The target is an F-box associated domain-containing protein from Caenorhabditis remanei.

Target sequence: MDSYWFTLESLLACTCTTILLWESDLENKDLDEVLKKFKTGGFPNLELLKIQSRNIKNNRTKILGMNLRELNEMVIQTDDGLKKATIRHRYGRIEMSVNSSE

Starting antibody Fv, numbered sequentially along each chain: VH: EVQLVESGGGLVQPGGSLRLSCAASGFTLSDSLVNWVRQAPGKGLEWVGQIYIDGDDVTTHYAESVKGRFTISRDDSKNSLYLQMNSLKTEDTAVYYCARSALGRRDPDYWGQGTTVTVSS VL: DIVMTQTPLSLSVTPGQPASISCKSSQSLDPLYSWGDLNWVLQKPGQSPQRLIYEISNRDSGVPDRFSGSGSGTDFTLKISRVEAEDVGVYYCMQEDELPTFGQGTKLEIK

Every structure and effect described here comes from computational prediction rather than measurement.

Q: With VH Asp56 to Glu, VH Val58 to Ile and VL Leu32 to Ile, is predicted binding tighter or looser?

A: Neither, so the starting design remains the baseline. The longer Glu56 keeps the backbone hydrogen bond to target Asn58 and adds a salt bridge to target Arg60. VH 58 has no steady contact either way, while VL 32 trades packing against target Thr18 for glancing contacts.

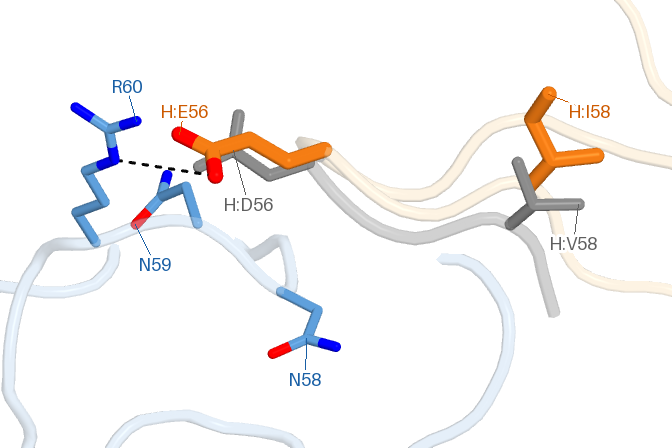
VH Asp56 to Glu and Val58 to Ile near target Asn58 and Arg60, with old side chains gray, new ones orange and target residues blue. These views use one predicted model apiece and draw its polar contacts as dashes; the text goes by what most predictions agree on, which may be fewer bonds.

Q: Are VH Asp56 to Glu and VH Arg106 to Lys expected to make binding worse?

A: No, it is about equal, and the baseline stays. Lys106 escapes the like charges of target Arg90 and Arg93 and forms a backbone hydrogen bond with target Glu23. However, it gives up packing against target Tyr91 and Arg93, and Glu56 loses target Asn58.

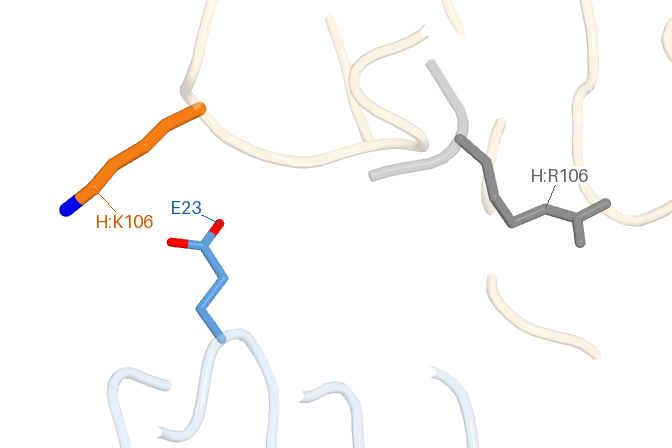
VH Arg106 to Lys near target Glu23, with the old binder overlaid on the new pose.

Q: Do VH Tyr52 to Leu, Val58 to Ile and Arg106 to Lys improve predicted recognition?

A: Yes, and this step becomes the baseline. Leu52 lies against target Arg90 and Tyr91, where tyrosine met only Tyr91. Lys106 again leaves the arginines for target Glu23, and Ile58 has no steady contact. The pose shifts, pairing VH Asp31 with target Lys57 but separating VH Asp56 from target Asn58. Leu52 is the untried ingredient, though its effect is not isolated.

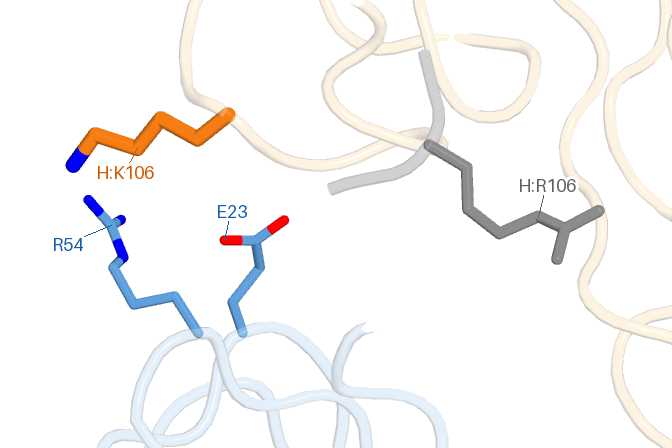
VH Arg106 to Lys near target Glu23 and Arg54, with the old binder overlaid on the new pose.

Q: With VL Tyr33 to His and Ser34 to Gly, would the design bind less well than the baseline?

A: No, it is predicted to bind better, and both edits carry forward. Their own contacts with target Lys50 are unchanged, but VL Trp35 gains a backbone hydrogen bond to target Trp22, and VL Asp97 gains one to target Arg93. The smaller residues may let the loop settle more comfortably.

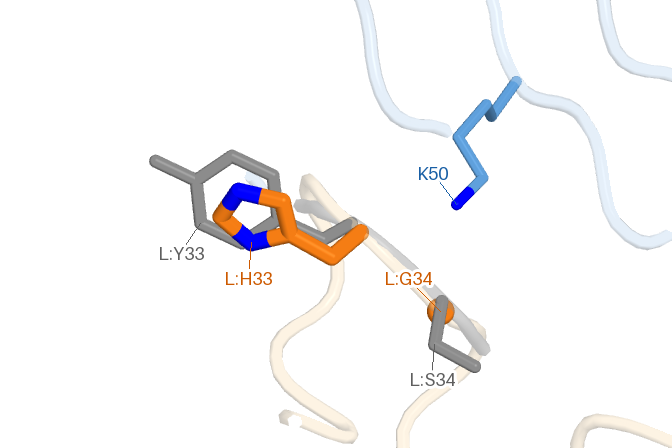
VL Tyr33 to His and Ser34 to Gly beside target Lys50.

Q: Do VH Ser101 to Arg, Arg105 to Lys and Asp107 to Ser enhance modelled affinity?

A: No, it is comparable, and the baseline stays. Arg101 and Lys105 add backbone hydrogen bonds to target Tyr91 and Glu23, respectively. Those gains may be offset because Arg101 sits near positive target Arg93, and Ser107 drops the salt bridge to target Arg54.

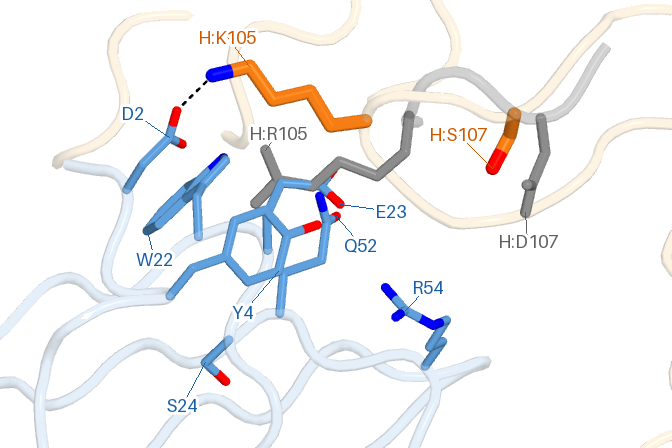
VH Arg105 to Lys and Asp107 to Ser near target Glu23 and Arg54.

Q: What should we expect VH Leu52 to Tyr, VH Asp107 to Arg and VL Glu96 to Met to do to binding?

A: Probably weaken it, so none is kept. Tyr52 hydrogen-bonds to target Gly92 but loses the packing against target Arg90. Reversing the charge at VH 107 removes the salt bridge to target Arg54. Met96 preserves the backbone hydrogen bond to target Arg93.

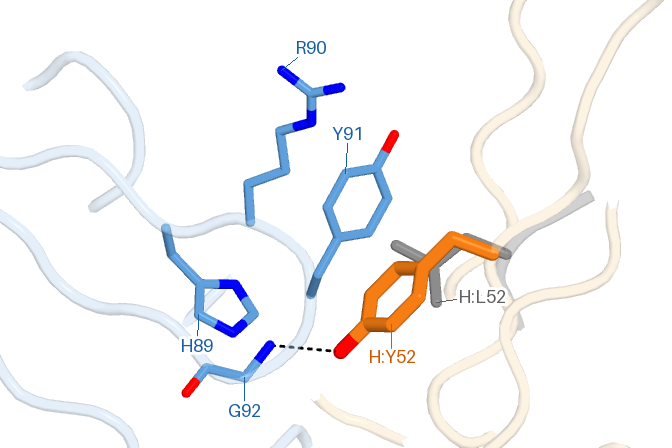
VH Leu52 to Tyr near target Arg90, Tyr91 and Gly92.

Q: Do VH Asp107 to Tyr and VL Glu96 to Asp make a tighter or a looser binder?

A: Looser, by prediction, and the baseline holds. Tyr107 still meets target Arg54, but with a neutral hydrogen bond that may be a poor substitute for a salt bridge. Asp96 keeps the backbone bond to target Arg93, while VL Glu55 loses its hydrogen bond to target Gln52.

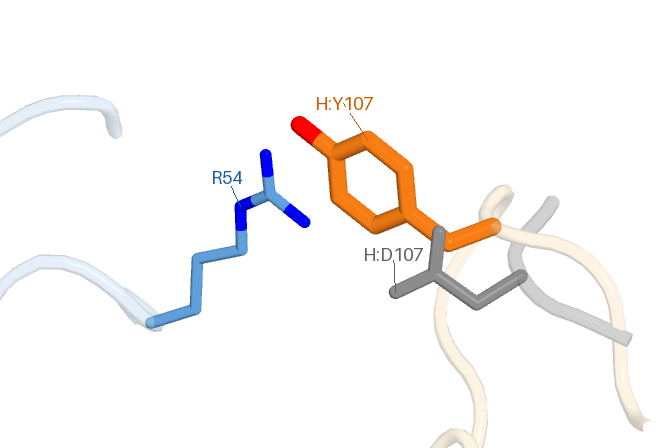
VH Asp107 to Tyr beside target Arg54.

Q: Is a variant with VL Leu32 to Tyr, Gly34 to Tyr and Trp35 to Asn going to bind worse?

A: Yes, far worse in the prediction, and it is dropped. It cannot be placed reliably, so its contacts are unknown. In the baseline, Trp35 nestles among target Trp22, Lys50, Ile51, Arg93 and Ile94. Asparagine probably cannot fill that space, and the new tyrosines may crowd the loop.

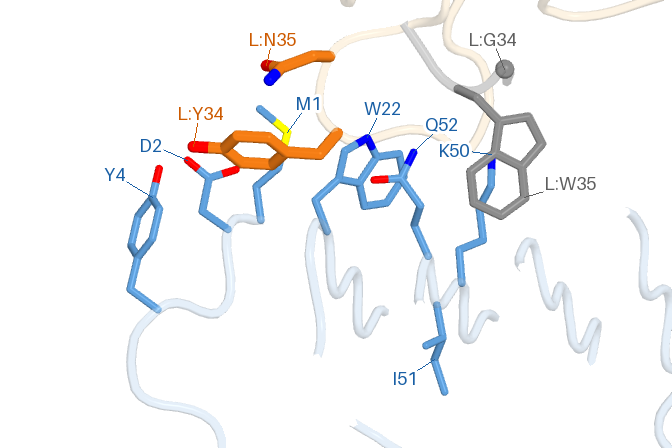
VL Trp35 to Asn and Gly34 to Tyr, overlaid on the earlier pose near target Trp22 and Lys50.

Q: Do VH Gly104 to Asp, VH Asp107 to Lys and VL Glu96 to Met improve computed recognition?

A: Yes, and this is the new baseline. Lys107 lets go of target Arg54, but Asp104 takes over the salt bridge, where glycine only grazed target Glu23. Met96 keeps the backbone bond to target Arg93, and VH Leu33 and Leu103 gain backbone bonds to target Tyr91. Arg54's acidic partner can apparently move along the loop.

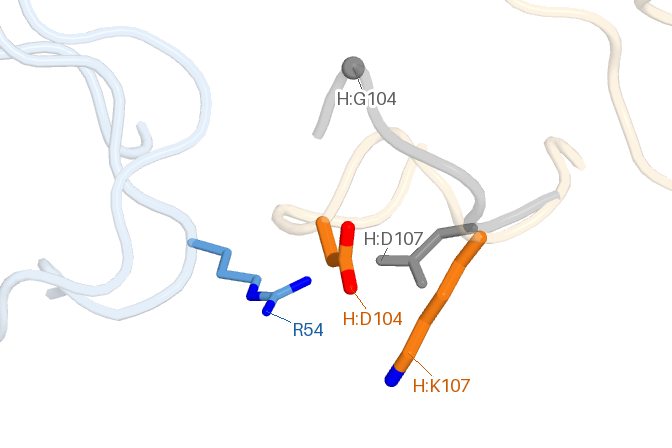
VH Gly104 to Asp and Asp107 to Lys near target Arg54, with the old binder overlaid on the new pose.

Q: With VH Asp54 to Leu, VH Ser101 to Trp and VL Glu55 to Ser, would the design bind less well?

A: Yes, predicted binding is far weaker, so the baseline stays. Each position loses hydrogen bonding, to target Asn58, Tyr91 and Gln52 respectively. Leu54 rests against target Lys57 instead, while Trp101 and Ser55 find no steady partner. The new packing seems unable to replace those polar links.

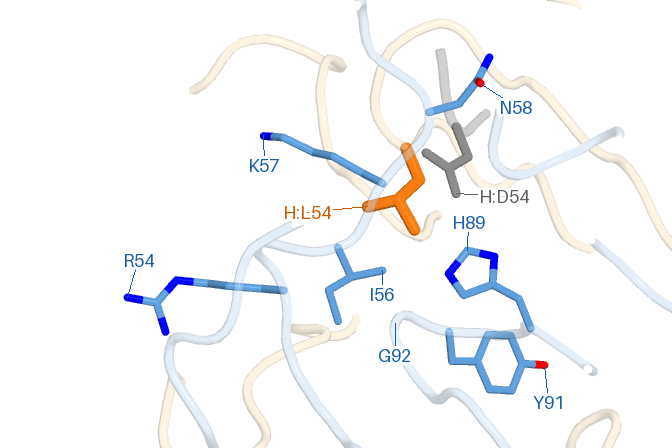
VH Asp54 to Leu near target Lys57 and Asn58.

Q: Do VH Leu52 to Tyr, VL Leu32 to Ile and VL Met96 to Leu enhance predicted affinity?

A: No, it diminishes, and the edits are discarded. Both VL positions keep their contacts. Tyr52 again loses the packing against target Arg90, and VH Gln50 again loses its hydrogen bond to that residue. This suggests leucine fits better here, despite the variant's new salt bridges elsewhere.

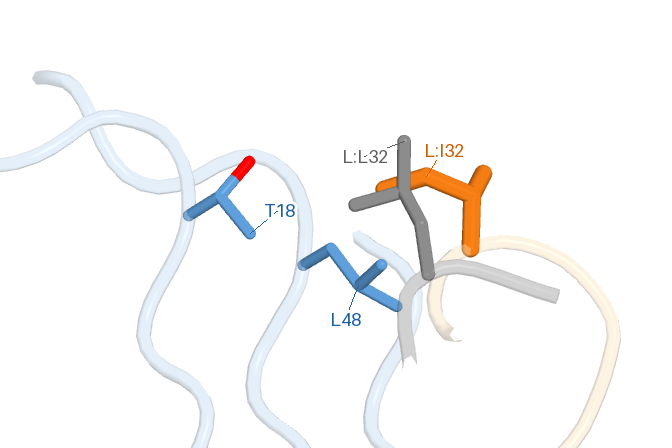
VL Leu32 to Ile near target Thr18 and Leu48.

Q: What are VH Asp104 to Tyr, VL His33 to Thr and VL Asp97 to Gln expected to do to binding?

A: Probably weaken it greatly, so the baseline stands. Tyr104 lies against target Arg54 but cannot form the salt bridge. The pose shifts, and VL 97 moves its backbone bond from target Arg93 to Arg90, while VL 33 still only brushes target Lys50. Removing acids near arginines is a plausible cost.

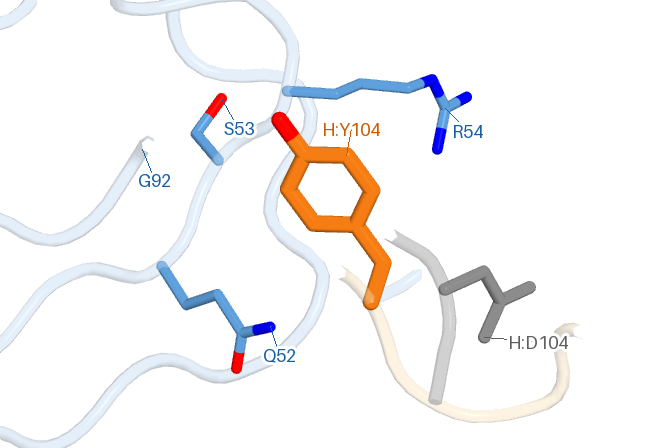
VH Asp104 to Tyr near target Arg54, with the old binder overlaid on the new pose.

Q: With VL Trp35 to Tyr and Asp97 to Tyr, is modelled binding tighter or looser?

A: Far looser, and neither edit is kept. No dependable pose emerges to explain why. The smaller ring may not reproduce tryptophan's broad contact around target Trp22, but Asp97, which bonded to target Arg93, changes in the same step.

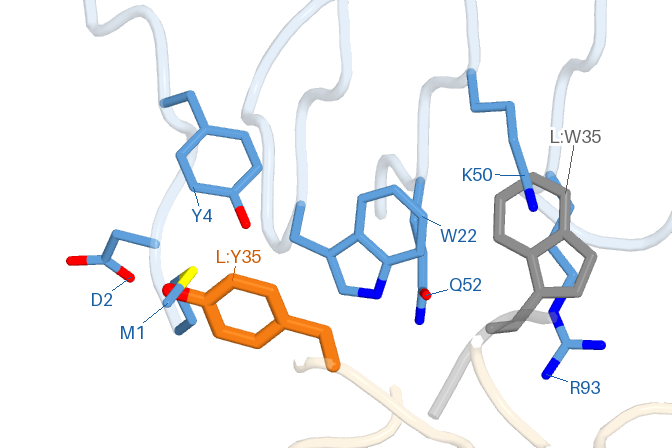
VL Trp35 to Tyr, overlaid on the earlier pose near target Trp22, Lys50 and Arg93.

Q: Are VL Gly34 to Asp and Asp97 to Asn going to make binding worse?

A: Yes, far worse by prediction, leaving the baseline unchanged. Asp34 retains the backbone bond to target Lys50, but Asn97 loses the one to target Arg93 and merely skims it. VH Leu33 also loses its bond to target Tyr91. Either the lost charge or the lost glycine flexibility could be responsible.

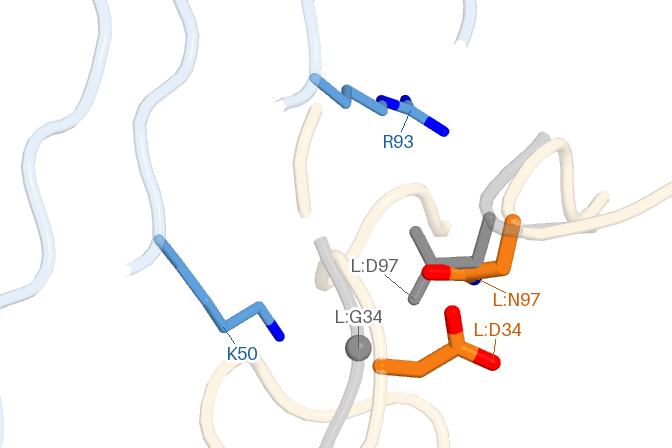
VL Gly34 to Asp and Asp97 to Asn near target Lys50 and Arg93.

Q: Do VH Asp104 to Gly, VH Lys106 to Pro and VL His33 to Val improve predicted recognition?

A: No, it worsens, and the baseline stays. Pro106 removes a positive charge near target Arg54, but Gly104 gives up the salt bridge to it. Val33, like histidine, only grazes target Lys50. The lost bridge may outweigh the relief, and proline may also constrain the loop.

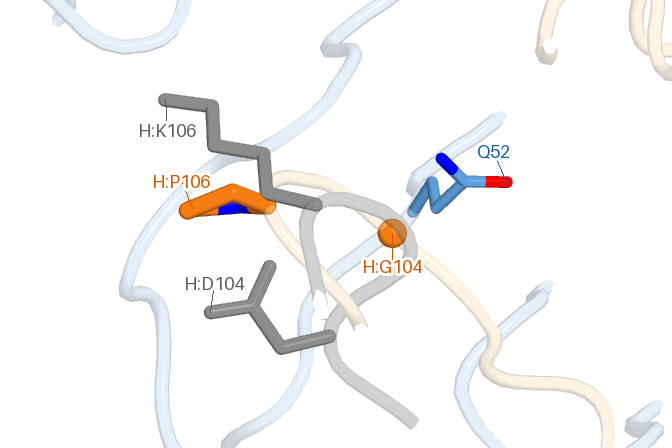
VH Asp104 to Gly and Lys106 to Pro near target Gln52, with the old binder overlaid on the new pose.

The best design carries VH Tyr52 to Leu, Val58 to Ile, Gly104 to Asp, Arg106 to Lys and Asp107 to Lys, plus VL Tyr33 to His, Ser34 to Gly and Glu96 to Met. It is predicted to bind far better than the start, with moderate confidence in the modelled interface.

Final sequence: VH: EVQLVESGGGLVQPGGSLRLSCAASGFTLSDSLVNWVRQAPGKGLEWVGQILIDGDDITTHYAESVKGRFTISRDDSKNSLYLQMNSLKTEDTAVYYCARSALDRKKPDYWGQGTTVTVSS VL: DIVMTQTPLSLSVTPGQPASISCKSSQSLDPLHGWGDLNWVLQKPGQSPQRLIYEISNRDSGVPDRFSGSGSGTDFTLKISRVEAEDVGVYYCMQMDELPTFGQGTKLEIK

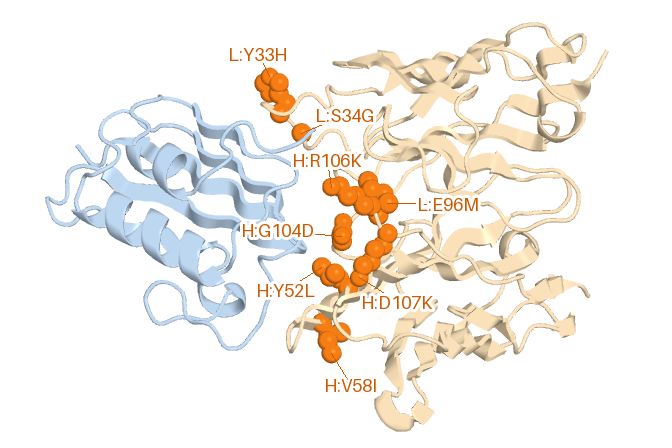
The final complex, with the target pale blue, the binder pale orange and changed side chains as orange spheres.

Because the edits came in groups, this target's preferences are inferences. The predictions favor acids facing its basic residues: VH Asp104 at target Arg54, VH Asp31 at target Lys57, and VL Asp37 and Asp97 at target Arg93. They favor leucines at VH 33, 52 and 103 around target Tyr91, and a broad tryptophan ring at VL 35 against target Trp22 and Lys50, with glycine beside it at VL 34. Polar residues at VH 50, 54 and 101 and VL 55 add hydrogen bonds.

The same predictions argue against shrinking VL Trp35, neutralizing VL Asp97, restoring tyrosine at VH 52, putting bulky hydrophobic residues at VH 54 and 101, or leaving target Arg54 without an acidic partner.